# Mutations in a minibinder for elongation factor 1 epsilon-1

The target was eukaryotic translation elongation factor 1 epsilon-1.

Target sequence: MAAAAELSLLEKSLGLSKGNKYSAQGERQSPVLQTNNGPSLTGLTTIAAHLVKQANKEYLLGSTAEEKAIVQQWLEYRVTQVDGHSSKNDIHTLLKDLNSYLEDKVYLTGYNFTLADILLYYGLHRFIVDLTVQEKEKYLNVSRWFCHIQHYPGIRQHLSSVVFIKNRLYTNSH

Starting binder sequence: SLGNMTKEEVLKEIAKLAKKFYKAMGKDLDKEGFKKELEELKAKVKAYIKNNGDYEQVEDRFQGFEPFMLDYIEQLENQ

Predicted starting complex, target first:
Amino acid sequence: MAAAAELSLLEKSLGLSKGNKYSAQGERQSPVLQTNNGPSLTGLTTIAAHLVKQANKEYLLGSTAEEKAIVQQWLEYRVTQVDGHSSKNDIHTLLKDLNSYLEDKVYLTGYNFTLADILLYYGLHRFIVDLTVQEKEKYLNVSRWFCHIQHYPGIRQHLSSVVFIKNRLYTNSH
Amino acid sequence: SLGNMTKEEVLKEIAKLAKKFYKAMGKDLDKEGFKKELEELKAKVKAYIKNNGDYEQVEDRFQGFEPFMLDYIEQLENQ
Repeated sequence: MAAAAELSLLEKSLGLSKGNKYSAQGERQSPVLQTNNGPSLTGLTTIAAHLVKQANKEYLLGSTAEEKAIVQQWLEYRVTQVDGHSSKNDIHTLLKDLNSYLEDKVYLTGYNFTLADILLYYGLHRFIVDLTVQEKEKYLNVSRWFCHIQHYPGIRQHLSSVVFIKNRLYTNSH
Repeated sequence: SLGNMTKEEVLKEIAKLAKKFYKAMGKDLDKEGFKKELEELKAKVKAYIKNNGDYEQVEDRFQGFEPFMLDYIEQLENQ
């Protein structure tokens, strides 16, 4: 998904009625947003954090200093690890590690729904939607988390829904 | 009390039920017990939204969790 298209999804998920225009800059084609009262903003995560503040939903950036640090870590992970993957083999290593991380967590920060959950959901969608039943069962914690996030009002929008419940994700097929 | 909970208290109640539900998924889940707990939580959420102008975070989080939980329970009931 192109960065500008994802930022438009995020705008709608945040309830923003104002459609921003995004340009691209540099060899990475990083998104650029010109603000009314400040410098231009460059990069998916910088712009996403700005949109969260614009929507008056700053709680999505974390409530404590520790939670804010965890959110920032996952936003960086999205850009450096998820967006850098072009191979399906590379994504399965990522999904294995994420699955272990989520074993005892509801959200990426643990107990709080944040921008990290939204952006990682969008970044992983193209990979999760193509998983087989067996692969979804292998990554049960990722599948559970992904299905939970997609139920949030305004998050999934036109994206394909991932169905886990009919497959009994937490039981063996034997 | 339903009318006097803080935002943090309501958010903690949602997170507690969500974690309890996550631990029960894939095991012998008490469907009727969870439905009862969800109804009790929903009453707390509705009271908070009615009594507070700054309700959006509580509303968004509950509206994400409730349909997820009910959809899972419904699938178990139809097996």

All structures and binding outcomes described here were predicted by computation, and none was measured.

## Round 1: M25R/D60M

In the starting binder, the first parent, M25 lay against target R144 and D60 formed a salt bridge with target K57. The variant's predicted binding was far weaker than the parent's.

The binder shifted. M60 met target L60 and F113, while R25 hydrogen-bonded to the target's E103 backbone but sat near R144. Charge repulsion and the lost salt bridge may both have contributed.

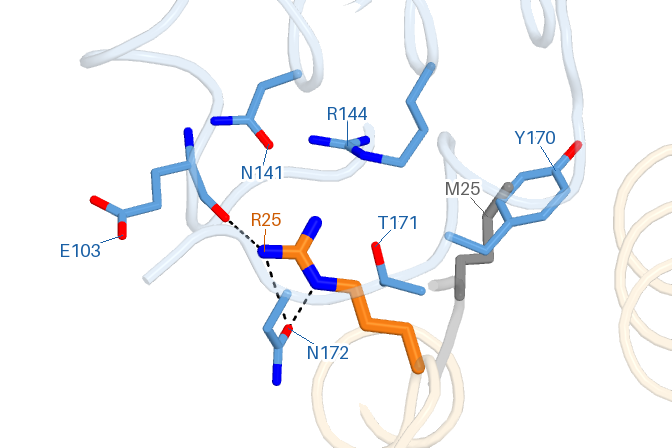
M25R near target E103, R144 and Y170, with the old side chain gray, the new one orange and target residues blue. Here and below, any dashes link polar atoms that lie close in one sampled model; the text goes by what most predictions agree on, which may be fewer bonds.

## Round 2: Q63N/Q75E

On binder helix 3, Q63 rested on target P153 and Q75 on target I165. Together, the mutations appeared to disfavor binding in the prediction.

N63 still reached the proline, but E75 found no lasting partner, perhaps because a carboxylate is a poor neighbor for isoleucine.

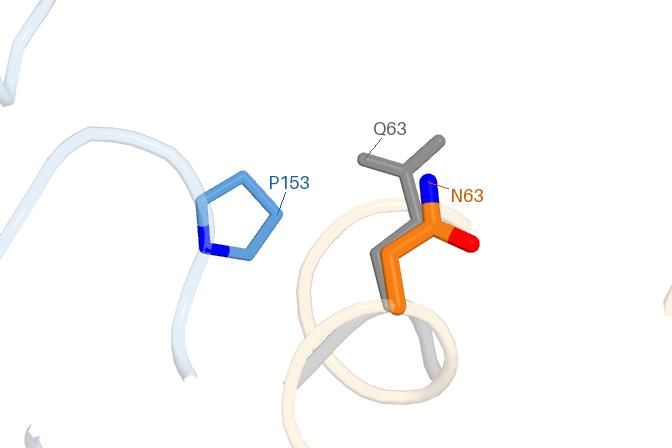
Q63N beside target P153.

## Round 3: F65H/F68Y

Binder F65 grazed target H148, and F68 lay against target C147, H148 and H151. The computed outcome was a large loss of binding.

H65 hydrogen-bonded to the target's Y111 backbone and Y68 to target R144, but the binder moved and helix 1 lost contacts with target V106 and Y111. The added polar groups may have favored a poorer placement.

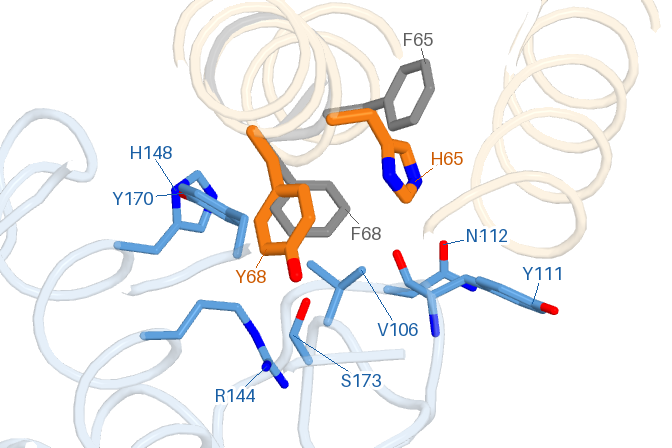
F68Y and F65H near target Y111, R144 and H148, with the old binder laid onto the new pose.

## Round 4: G64Q/F65S

Binder G64 lightly touched target H148, H151, Y152 and P153, and F65 skimmed H148. Binding of this variant was predicted to be much weaker than the parent's.

The binder could not be placed reliably. Glutamine may have crowded the space glycine left open, or serine may have removed nonpolar support for the fold.

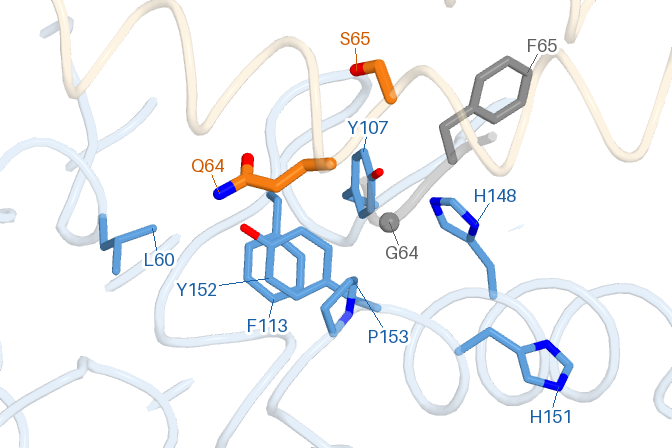
G64Q and F65S with target H148, H151, Y152 and P153.

## Round 5: Y22E/Y72F

Y22, on binder helix 1, lay among target K105, V106, R144 and H148, hydrogen-bonding to the histidine. Binder Y72 touched target I165. The pair appeared strongly to disfavor modelled binding.

In a shifted pose, E22 contacted the target's D104–V106 loop but no longer R144 or H148, and F72 met target Y170. Glutamate probably could not span the site as a ring did.

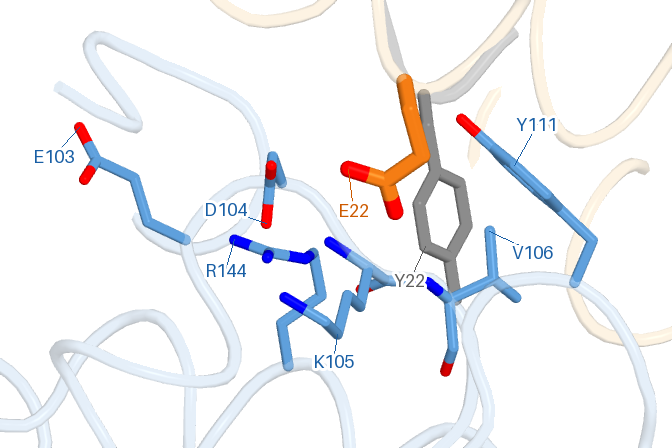
Y22E near target D104, K105 and V106, with the old binder laid onto the new pose.

## Round 6: G26F/Y72F

G26, in a binder loop, had no persistent target contact, while Y72 leaned on target I165. The predicted outcome was a large gain in binding, and this variant became the parent.

F26 settled against target L140, R144 and F164, whereas F72 made no stable contact. Covering that largely nonpolar patch was the likelier source of the gain, although neither mutation was tested alone.

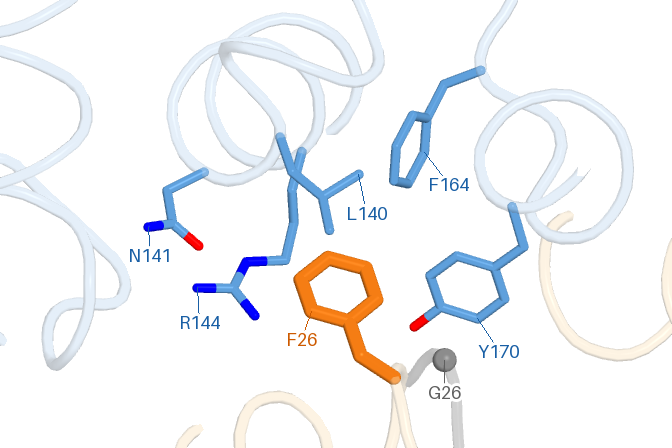
G26F among target L140, R144 and F164.

## Round 7: F26Y/G64H

Binder F26 covered target L140, R144 and F164, and G64 sat close to target H148 and H151–P153. The variant's computed binding fell far below the parent's.

Y26 exchanged target F164 for L169. H64 reached target F113, I149 and Y152, while binder D60 lost its salt bridge and Q63 left target P153. Bulk at position 64 plausibly displaced its neighbors, though the new hydroxyl could also have mattered.

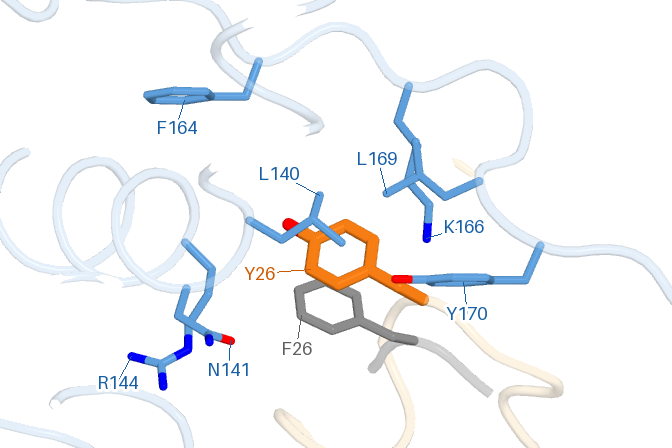
F26Y near target L140, R144, F164 and L169.

## Round 8: K27Q/D60Q

Binder K27 brushed target K166, while D60 paired with target K57 and hydrogen-bonded to target Y59. Jointly, these mutations were predicted to disfavor binding sharply.

Q27 had no regular partner, and Q60 only skimmed target K57, Y59 and Y152. Giving up aspartate's interactions with nothing in return probably hurt.

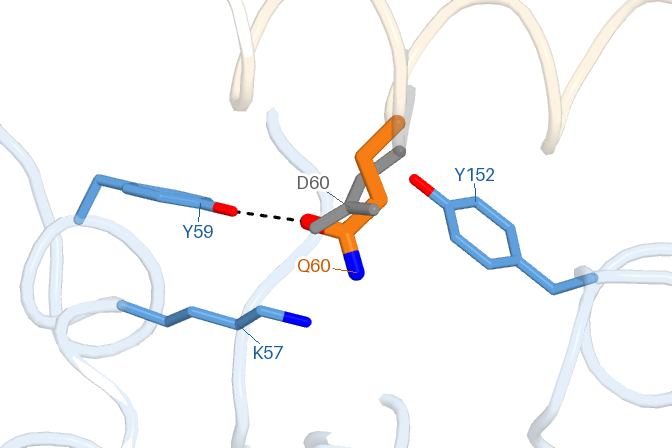
D60Q beside target K57, Y59 and Y152.

## Round 9: A18Y/Q57V

Binder A18 sat against target V106, and Q57 against target Y59. The modelled result was a steep loss of binding.

V57 retained its contact. Y18 hydrogen-bonded to target H148, but binder Y22 lost both H148 and V106, suggesting that the tyrosines competed for the same space.

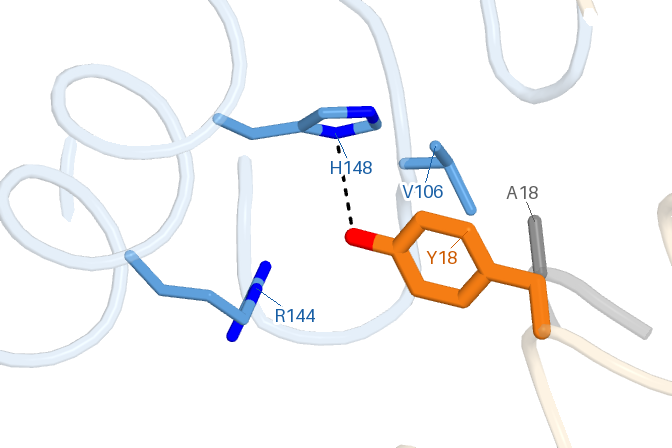
A18Y near target V106, R144 and H148.

## Round 10: E56N/Q75A

Binder E56 made glancing contact with target Y59, and Q75 rested on target I165. This variant was expected to bind far more weakly than the parent.

N56 lay against target Y59 and A75 against target K166. Binder Y22 lost a backbone hydrogen bond to target R144, and F26 left target F164. The local changes did not readily explain these distant effects.

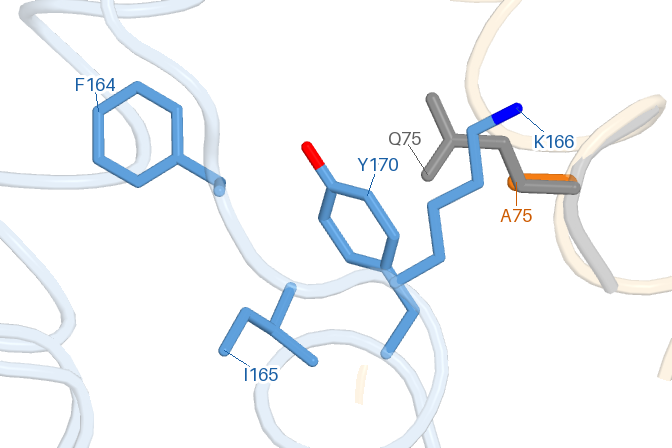
Q75A near target F164, I165 and K166.

## Round 11: E56F/L76K

Binder E56 and L76 only grazed target Y59 and N167, respectively. As a pair, the mutations appeared highly unfavorable to predicted binding.

F56 lay against target K57 and Y59, K76 found no steady partner, and binder F26 again left target F164. Removing an acid and adding a base may have suited this lysine- and arginine-bearing surface poorly.

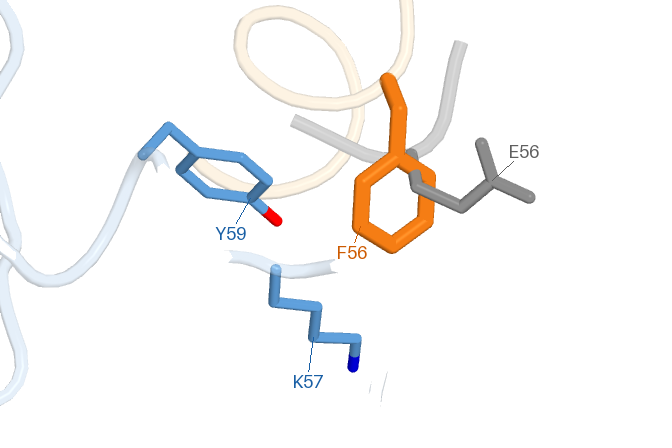
E56F beside target K57 and Y59.

## Round 12: Q57K/Q79M

Binder Q57 contacted target Y59, and the terminal Q79 hydrogen-bonded to target N167. The computed outcome was a severe loss of binding.

No dependable arrangement of the complex emerged. The new lysine may have repelled the target's own K57, and methionine could not reproduce an amide's hydrogen bonding.

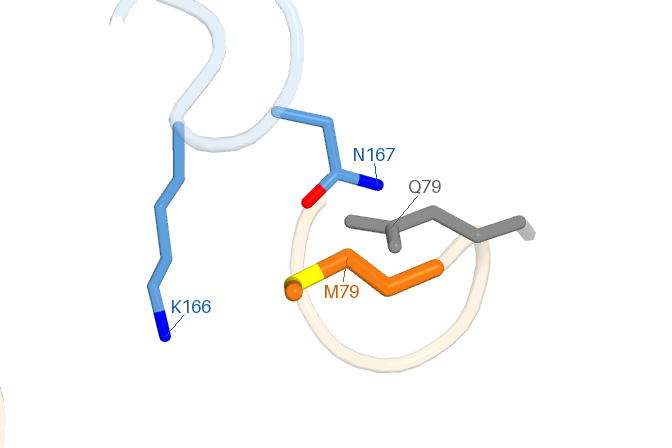
Q79M near target K166 and N167, with the variant laid onto the earlier design's pose.

## Round 13: K16E/F72Y

Neither K16 on binder helix 1 nor F72 on helix 3 touched the target consistently. The variant's predicted binding was stronger than the parent's, and it became the new parent.

E16 and the restored Y72 also lacked lasting contacts, so the interface offered no direct explanation. A more negative binder may have complemented the target's basic residues.

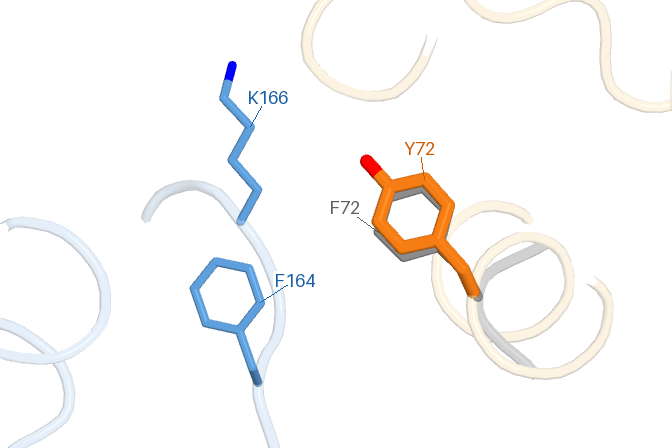
F72Y near target F164 and K166.

## Round 14: R61Y/G64R

Binder R61 contacted target Y107 and hydrogen-bonded to target N112 and, through backbone, Y152. G64 lay lightly against target H148 and H151–P153. The combination appeared to disfavor computed binding heavily.

The binder docked differently, with Y61 against target Y107 and Y111, and R64 hydrogen-bonded to target Y152. Every replacement of G64 had accompanied a large predicted loss, suggesting little room there, although each came with another mutation.

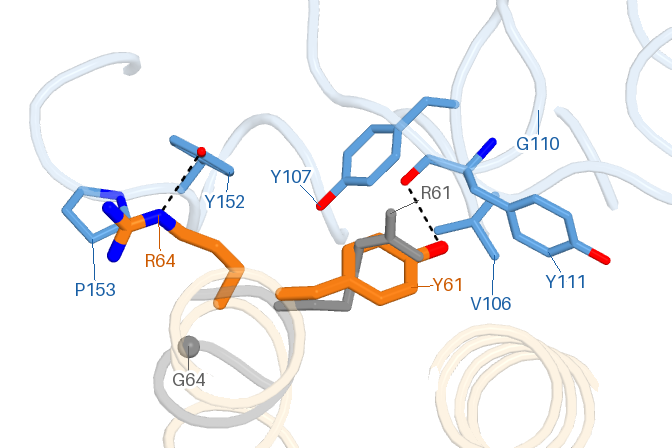
R61Y and G64R near target Y107, Y111 and Y152, with the old binder laid onto the new pose.

## Round 15: A15Y/D60L

Binder A15 just reached target Y111, while D60 held its salt bridge to target K57 and hydrogen bond to target Y59. The predicted outcome was a gain in binding, and both mutations passed into the parent.

Y15 lay across target V106 and Y111, and L60 nestled against target F113, Y152 and P153. Nonpolar burial at either site may have outweighed the lost polar bonds. Methionine at position 60 had also reached F113 in round 1, but alongside M25R and in a shifted pose.

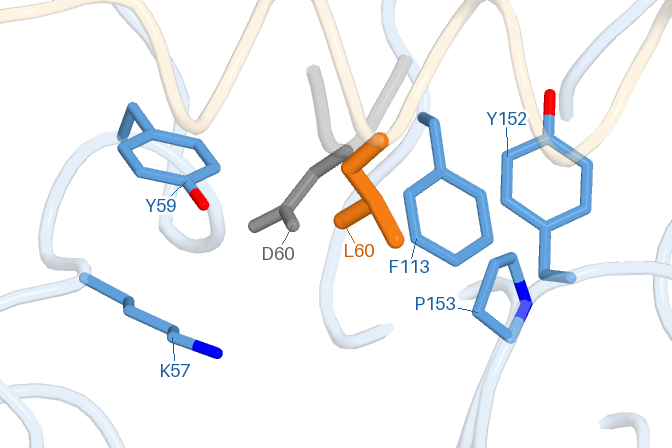
D60L among target K57, F113, Y152 and P153.

## Round 16: E56I/F65W

Binder E56 now formed the salt bridge with target K57, and F65 brushed target H148 and Y152. Modelled binding of the variant was much weaker than the parent's.

The binder shifted, I56 lost touch with the target, and W65 only grazed target Y107 and H148. The broken ion pair and the larger ring were both plausible causes.

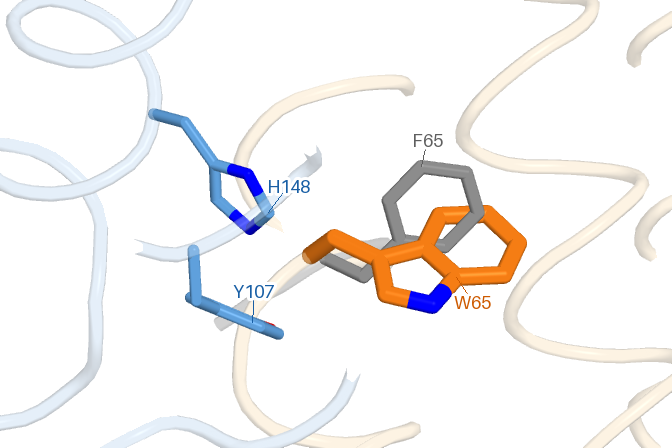
F65W near target Y107 and H148.

## Round 17: Y22H/F26G

Binder Y22 spanned target K105, V106, R144 and H148, and F26 contacted target L140, R144, F164 and K166. Together, the mutations appeared binding-neutral in the prediction, and the parent was retained.

H22 preserved most of tyrosine's contacts and hydrogen-bonded to target R144 and H148. G26 merely brushed target R168, but binder M25 and Y72 now reached target F164, perhaps compensating for the missing ring.

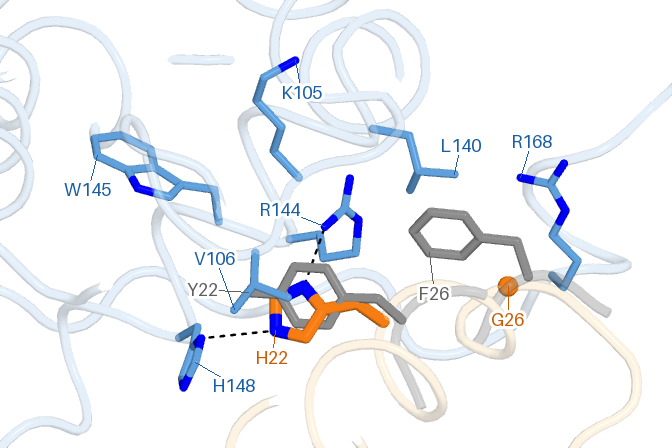
Y22H and F26G near target V106, L140, R144 and H148.

## The final design and the target's preferences

The best design came from round 15. It carried A15Y/K16E/G26F/D60L and was predicted to bind far more strongly than the starting binder.

Final binder sequence: SLGNMTKEEVLKEIYELAKKFYKAMFKDLDKEGFKKELEELKAKVKAYIKNNGDYEQVELRFQGFEPFMLDYIEQLENQ

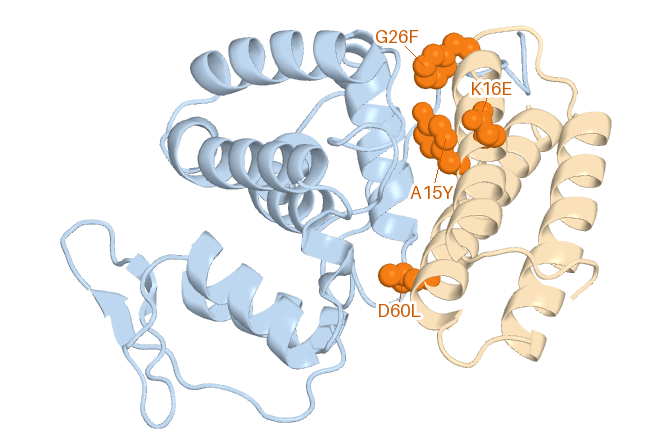
The final complex, with the target pale blue, the binder pale orange and side chains differing from the start as orange spheres.

Because mutations came in pairs, preferences at single positions remained inferences. On binder helix 1, the predictions favored tyrosine at 15 over target V106 and Y111, a small residue at 18, and a hydrogen-bonding ring at 22 between target V106, R144 and H148. Methionine at 25 and phenylalanine at 26 suited the patch around target R144, although F26 was dispensable when H22 was present.

On helix 3, they favored an acid at 56 for target K57, leucine at 60 against target F113, Y152 and P153, and arginine at 61 for target N112. Glycine at 64 and phenylalanines at 65 and 68 suited the surface around target H148 and H151, and the glutamines at 57, 63, 75 and 79 were best retained.

The predictions argued against added positive charge near target K57 or R144, bulk at binder positions 18 and 64, glutamate at 22, and new hydrogen bonds gained at the cost of established packing.